# Side-chain edits to a minibinder against clostridial DnaA

The starting design was an 89-residue helical minibinder aimed at DnaA, the chromosomal replication initiator protein, from Clostridia.

Target sequence: MSDQEIAEKMVEIVDEFQRQTGMPDEVADNVVRHCFRKMELIDAPAEYILLLLPDELKNACFRSWINKRTMELVKKKEAVANVQLV

Starting design: MLSKKEREREKMEKEIDKAGTKLAETLADAIESAAEDDDDELSEEKREELTDAGDEFEDDIRDAVPDDGEADEYVRAGKSYVDDFLSRL

The binder lay across a helical face of the target. Its first helix ran along the target's Trp65, Arg69, Thr70, Leu73, Val74 and Lys77, while its third covered the stretch from Asp55 to Asn67. Side chains from all three binder helices gathered around the target's Phe62.

Every structure and outcome here was computed, not measured in an assay. Each trial edited the parent, meaning the best design up to that point.

## Trial 1: A35R and Y81E

The A35R/Y81E variant had higher predicted affinity than the starting design and became the parent. In the binder's first helix, Ala35 had made no steady contact, whereas Arg35 formed a salt bridge with the target's Glu78. In the third, Glu81 kept the tyrosine's packing on the target's Ile66 and its hydrogen bond to Asn67, and added packing and a salt bridge with Arg63. The binder's Glu73 lost its bridge to Lys58, and Ser80 traded a hydrogen bond to Arg63 for packing. Either new charge pair could explain the gain.

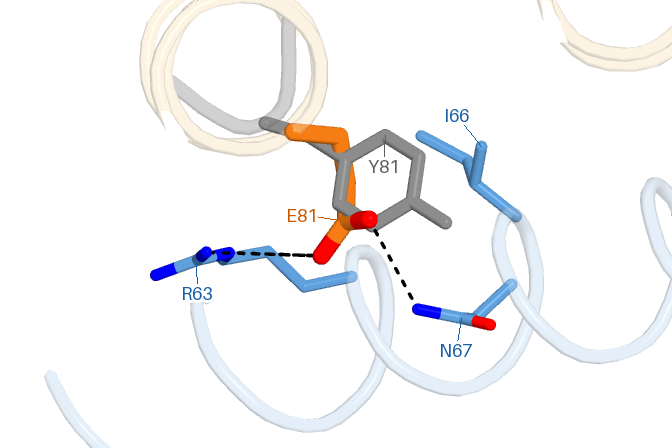
Y81E beside the target's Arg63, Ile66 and Asn67, with the old side chain gray, the new one orange and target residues blue. In every panel, a dashed line is a polar contact in that particular model; some don't hold up in repeat predictions, and the text doesn't count them.

## Trial 2: L27T and A77Q

Computationally, the binder carrying L27T and A77Q bound far less favorably than the parent. It could not be placed reliably on the target. The binder's Leu27 had only grazed Ile66 and Thr70, while its Ala77 had rested on Phe62. Glutamine may have been too large or polar beside that ring, though Thr27 could also have contributed.

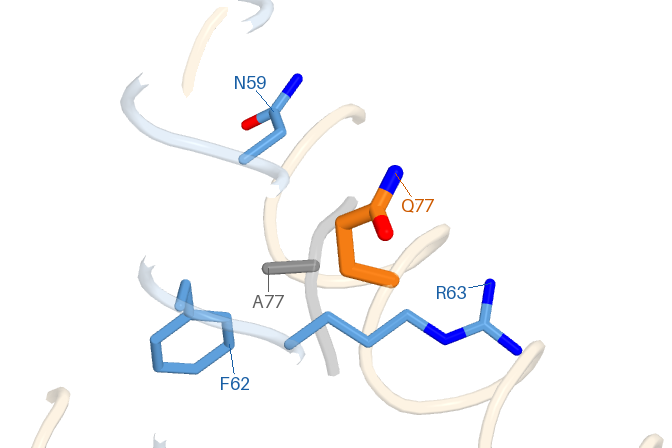
A77Q with the target's Asn59, Phe62 and Arg63.

## Trial 3: A24T, D29E and E73D

For A24T, D29E and E73D, the predicted call was far worse. No dependable binding arrangement emerged. In the parent, Ala24 had packed against the target's Arg69 and Thr70, Asp29 had paired with Lys77, and Glu73 had sat near the like-charged Asp55. Both acid swaps preserved charge, making crowding by the branched Thr24 a plausible but unisolated cause.

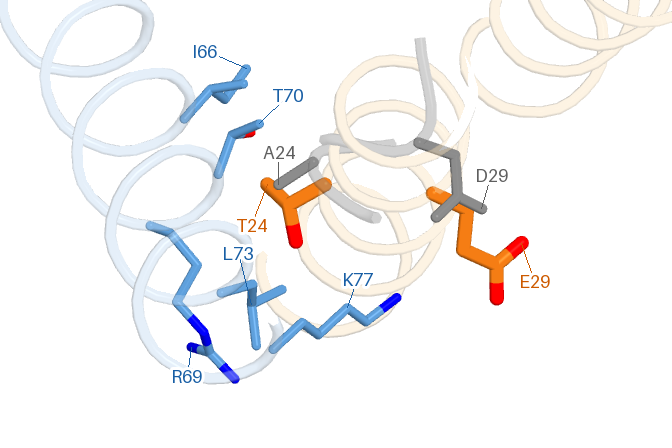
A24T and D29E with the target's Ile66, Arg69, Thr70, Leu73 and Lys77.

## Trial 4: T21V and A24Y

In terms of predicted binding, T21V with A24Y was a large step backward, leaving the binder's position uncertain. Valine lacked the hydroxyl through which the binder's Thr21 could hydrogen-bond to the target's Arg69. Tyrosine put a bulky ring where a methyl had met Arg69 and Thr70, which may have held the helices apart.

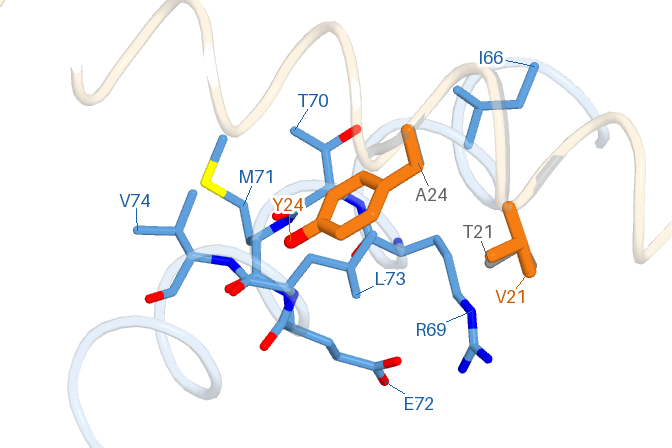
A24Y and T21V, laid onto the parent's pose, near the target's Arg69, Thr70 and Leu73.

## Trial 5: L27V and E32Y

Computed against the parent, L27V with E32Y came out about flat for binding, and neither edit was kept. The binder's Val27 packed on the target's Thr70, which leucine had only brushed. Tyr32 retained the glutamate's contact with Lys77 and also reached Glu78. This extra packing brought no evident benefit.

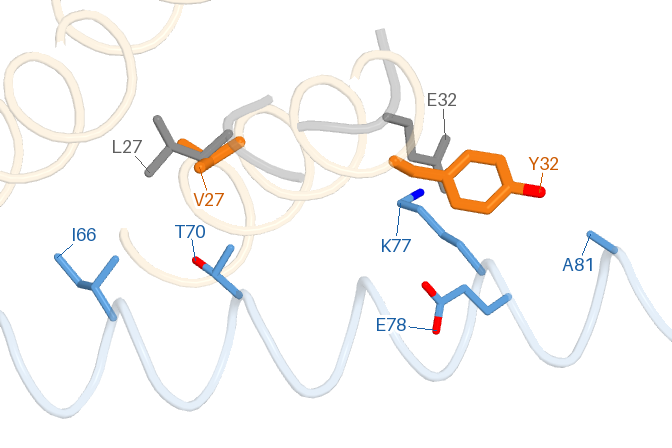
E32Y and L27V near the target's Thr70, Lys77 and Glu78.

## Trial 6: Y74E, E81D and F85A

Predicted affinity was far lower with Y74E, E81D and F85A, and no trustworthy complex was obtained. The binder lost the Tyr74 ring that had packed on the target's Phe62, and the acid serving Arg63 and Asn67 was shortened. Phe85 had made no steady target contact but might have supported the binder's fold. A charge beside Phe62 was one of several possible causes.

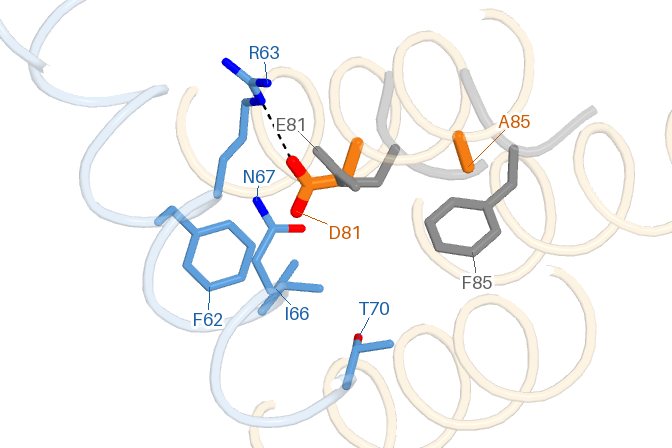
E81D and F85A near the target's Arg63, Ile66 and Asn67.

## Trial 7: I31Q, R76S and A77S

In the model, the binder carrying I31Q, R76S and A77S bound less favorably than the parent. Its Gln31 still touched the target's Val74, though with a polar side chain replacing a hydrophobic one. Ser76 gave up the arginine's salt bridge to Glu56 and its packing on Asn59. Ser77 stayed on Phe62 and gained packing and a hydrogen bond with Asn59, while the binder's Glu81 stopped packing on Arg63. The new bond apparently did not cover the losses.

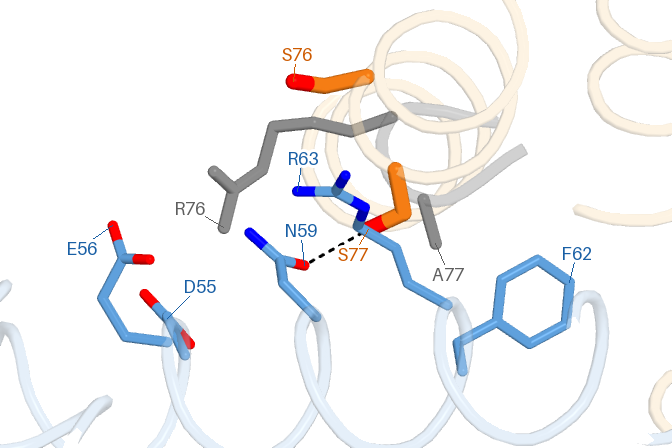
A77S and R76S near the target's Glu56, Asn59 and Phe62.

## Trial 8: A24G, A28G and R35Y

The computed call on A24G, A28G and R35Y was far worse. The variant found no convincing placement. The glycines removed binder methyls that had faced the target's Arg69 and Thr70 and, more loosely, Leu73 and Val74. Glycine also tends to destabilize helices, and Tyr35 could not reproduce the salt bridge to Glu78, so both shape and charge may have mattered.

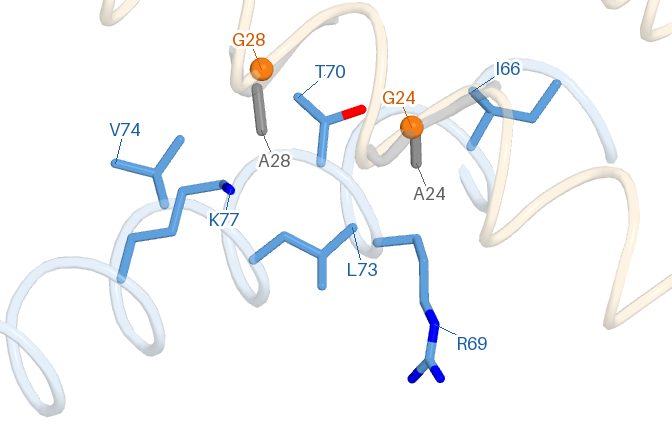
A24G and A28G, laid onto the parent's pose, near the target's Arg69, Thr70, Leu73 and Val74.

## Trial 9: I16V, D17E and E32V

I16V, D17E and E32V together improved predicted binding, and all were carried forward. The binder's Val16 packed on the target's Phe62, which Ile16 had not steadily touched in the parent, and Glu17 kept the aspartate's contact with Trp65. Val32 added Val74 to the existing Lys77 contact, a suitable hydrophobic match. Elsewhere, the binder's Glu25 left Leu73 to pair with Lys77, Ala28 packed on Val74, and Ala77 met Arg63. The gain may have reflected closer seating overall.

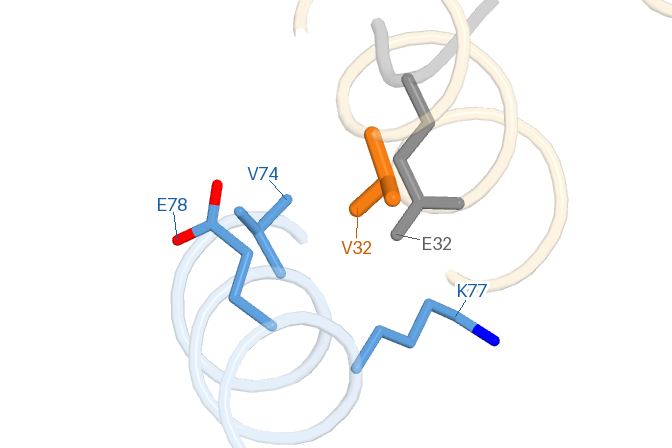
E32V with the target's Val74, Lys77 and Glu78.

## Trial 10: Y74W and E81D

Y74W with E81D was computed to be negative for binding relative to the parent. The binder's Trp74, despite its size, hardly reached the target's Phe62, on which tyrosine had packed. Asp81 held on to Arg63 but lost Ile66 and Asn67, probably for lack of length. A restored salt bridge from the binder's Glu73 to Lys58 did not rescue the variant.

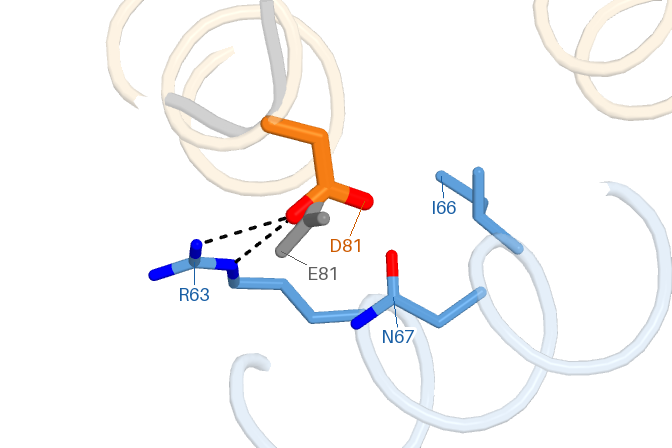
E81D with the target's Arg63, Ile66 and Asn67.

## Trial 11: G78Y and E81G

The G78Y/E81G variant had lower predicted affinity than the parent. The binder's Gly78 had skimmed the target's Ile66, and tyrosine there found no steady partner. Gly81 surrendered the salt bridge to Arg63, the packing on Ile66 and the hydrogen bond to Asn67, the likelier source of the decline.

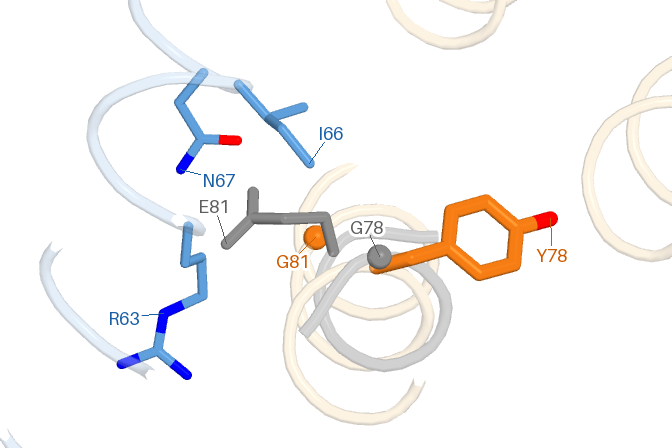
E81G and G78Y with the target's Arg63, Ile66 and Asn67.

## Trial 12: F57L and E73A

Computationally, the binder carrying F57L and E73A bound more favorably and became the parent. Leu57, in the second helix, touched the target's Phe62 more lightly than phenylalanine had. The binder's Glu73 had only grazed Asp55 and Asn59, whereas Ala73 packed on both and made a backbone hydrogen bond to Asn59. Removing an acid beside Asp55 may have allowed a closer approach. The binder's Leu23 also gained packing on Ile66 and its Glu70 on Lys58, although Arg9 now neared the like-charged Lys58 and Arg76 stopped packing on Asn59.

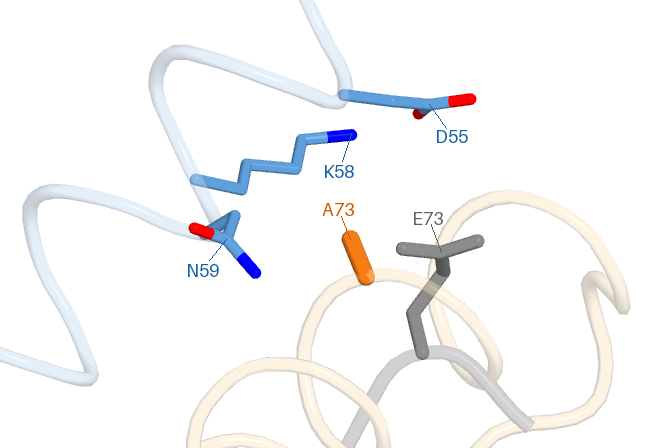
E73A with the target's Asp55, Lys58 and Asn59.

## Trial 13: E25D and E70K

For E25D with E70K, the prediction was far worse. The binder's Asp25 preserved the salt bridge to the target's Lys77. Its Glu70 had packed and paired with Lys58, but Lys70 made no steady contact, and Ala73 lost its packing on Asp55. Charge reversal opposite Lys58 was the more plausible cause.

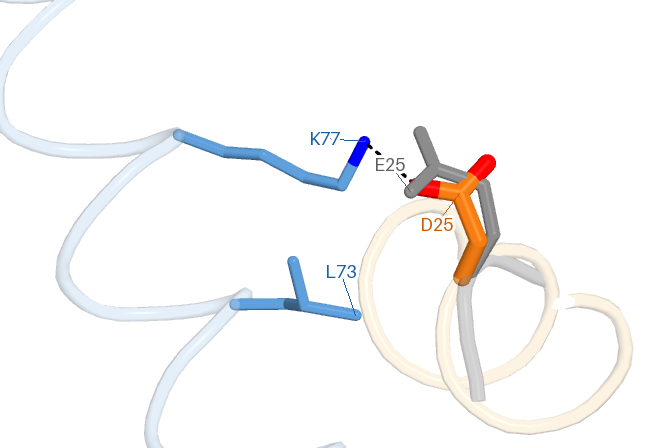
E25D near the target's Leu73 and Lys77, with the parent laid onto the new pose.

## Trial 14: A24N and A73D

A24N with A73D was a large step backward in modelled binding. The binder's Asn24 still packed on the target's Arg69 and made hydrogen bonds to Arg69, Thr70 and the Ile66 backbone, but lost the alanine's packing on Thr70. Asp73 paired with Lys58, at the price of sitting near the like-charged Asp55 and losing the alanine's contacts. The new polar bonds may not have repaid the lost fit and the cost of shedding water.

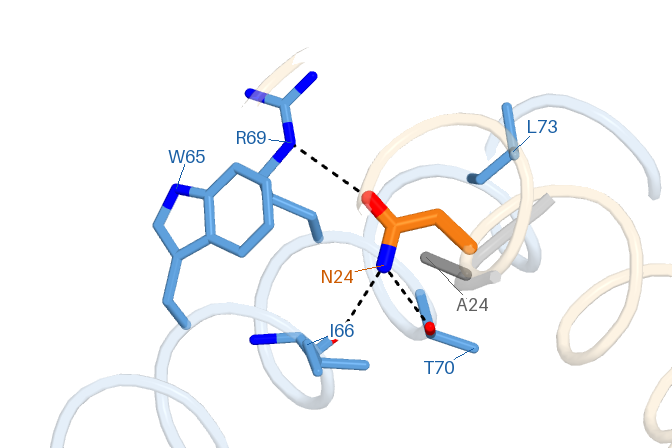
A24N near the target's Ile66, Arg69 and Thr70.

## Trial 15: A24R and E81V

Computed against the parent, A24R with E81V was strongly negative for binding. The binder's Arg24 kept the target's Arg69 and Thr70 and reached Leu73, but brought a positive charge beside Arg69. Val81 packed on Arg63, Ile66 and Asn67 without the glutamate's salt bridge or hydrogen bond. Both sites stayed in contact, so poorer chemical matching seemed the likely problem.

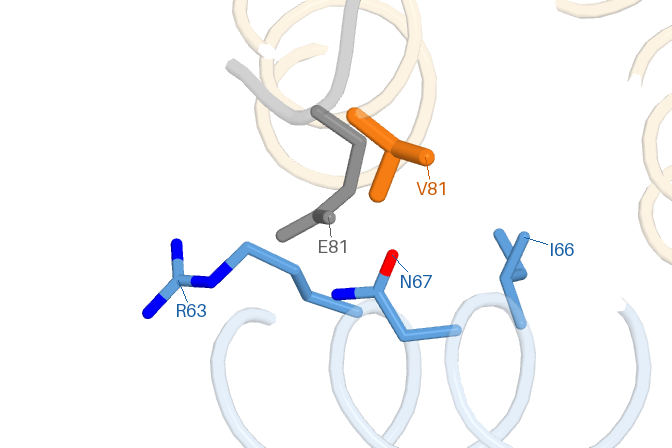
E81V with the target's Arg63, Ile66 and Asn67.

## Trial 16: T21E and L89F

The T21E/L89F variant had higher predicted affinity than the parent, and both edits were kept. In the parent, Thr21 had only faint contact with the target's Trp65 and Arg69. The longer, acidic Glu21 packed on Arg69 and formed a salt bridge with it. Neither residue at the binder's terminal position 89 steadily touched the target, so the bridge was the likelier contributor, though it was not tested alone.

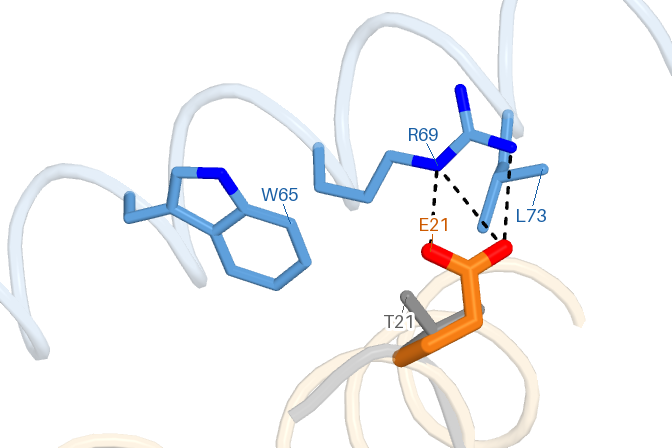
T21E with the target's Trp65, Arg69 and Leu73.

## The final design

The design from trial 16 was the overall best, with a confidently modelled interface and far better predicted binding than the start. It carried I16V, D17E, T21E, E32V, A35R, F57L, E73A, Y81E and L89F.

Final design: MLSKKEREREKMEKEVEKAGEKLAETLADAIVSAREDDDDELSEEKREELTDAGDELEDDIRDAVPDDGEADAYVRAGKSEVDDFLSRF

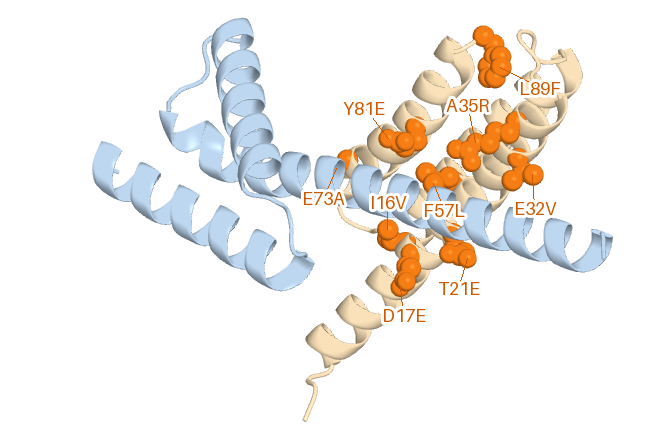
The final complex, with the target pale blue, the binder pale orange and side chains that differ from the start as orange spheres.

## What this target wants

Because edits came in groups, these preferences are inferences. The predictions favored binder acids opposite the target's basic residues: Glu21 at Arg69, Glu25 and Asp29 at Lys77, Glu70 near Lys58, and Glu81 and Asp84 at Arg63. Position 81 did best as glutamate, which also reached Ile66 and Asn67. Binder arginines at 35 and 76 matched the target's Glu78 and Glu56.

Between those charges, the predictions favored compact nonpolar packing. The binder's Val16, Leu57, Tyr74 and Ala77 surrounded Phe62, while its Ala28, Ile31 and Val32 covered Val74. Alanine suited binder positions 24, 73 and 77. Every variant that replaced Ala24, whether with something larger or with glycine, fared far worse.

The predictions argued against acids at binder position 73 beside the target's Asp55, lysine at 70, glycines along the first helix, and replacing Tyr74 or Glu81. The final model still placed the binder's Arg9, Asp67 and Arg76 near the like-charged Lys58, Asp55 and Lys38 of the target, and whether relieving those pairings would help remained open.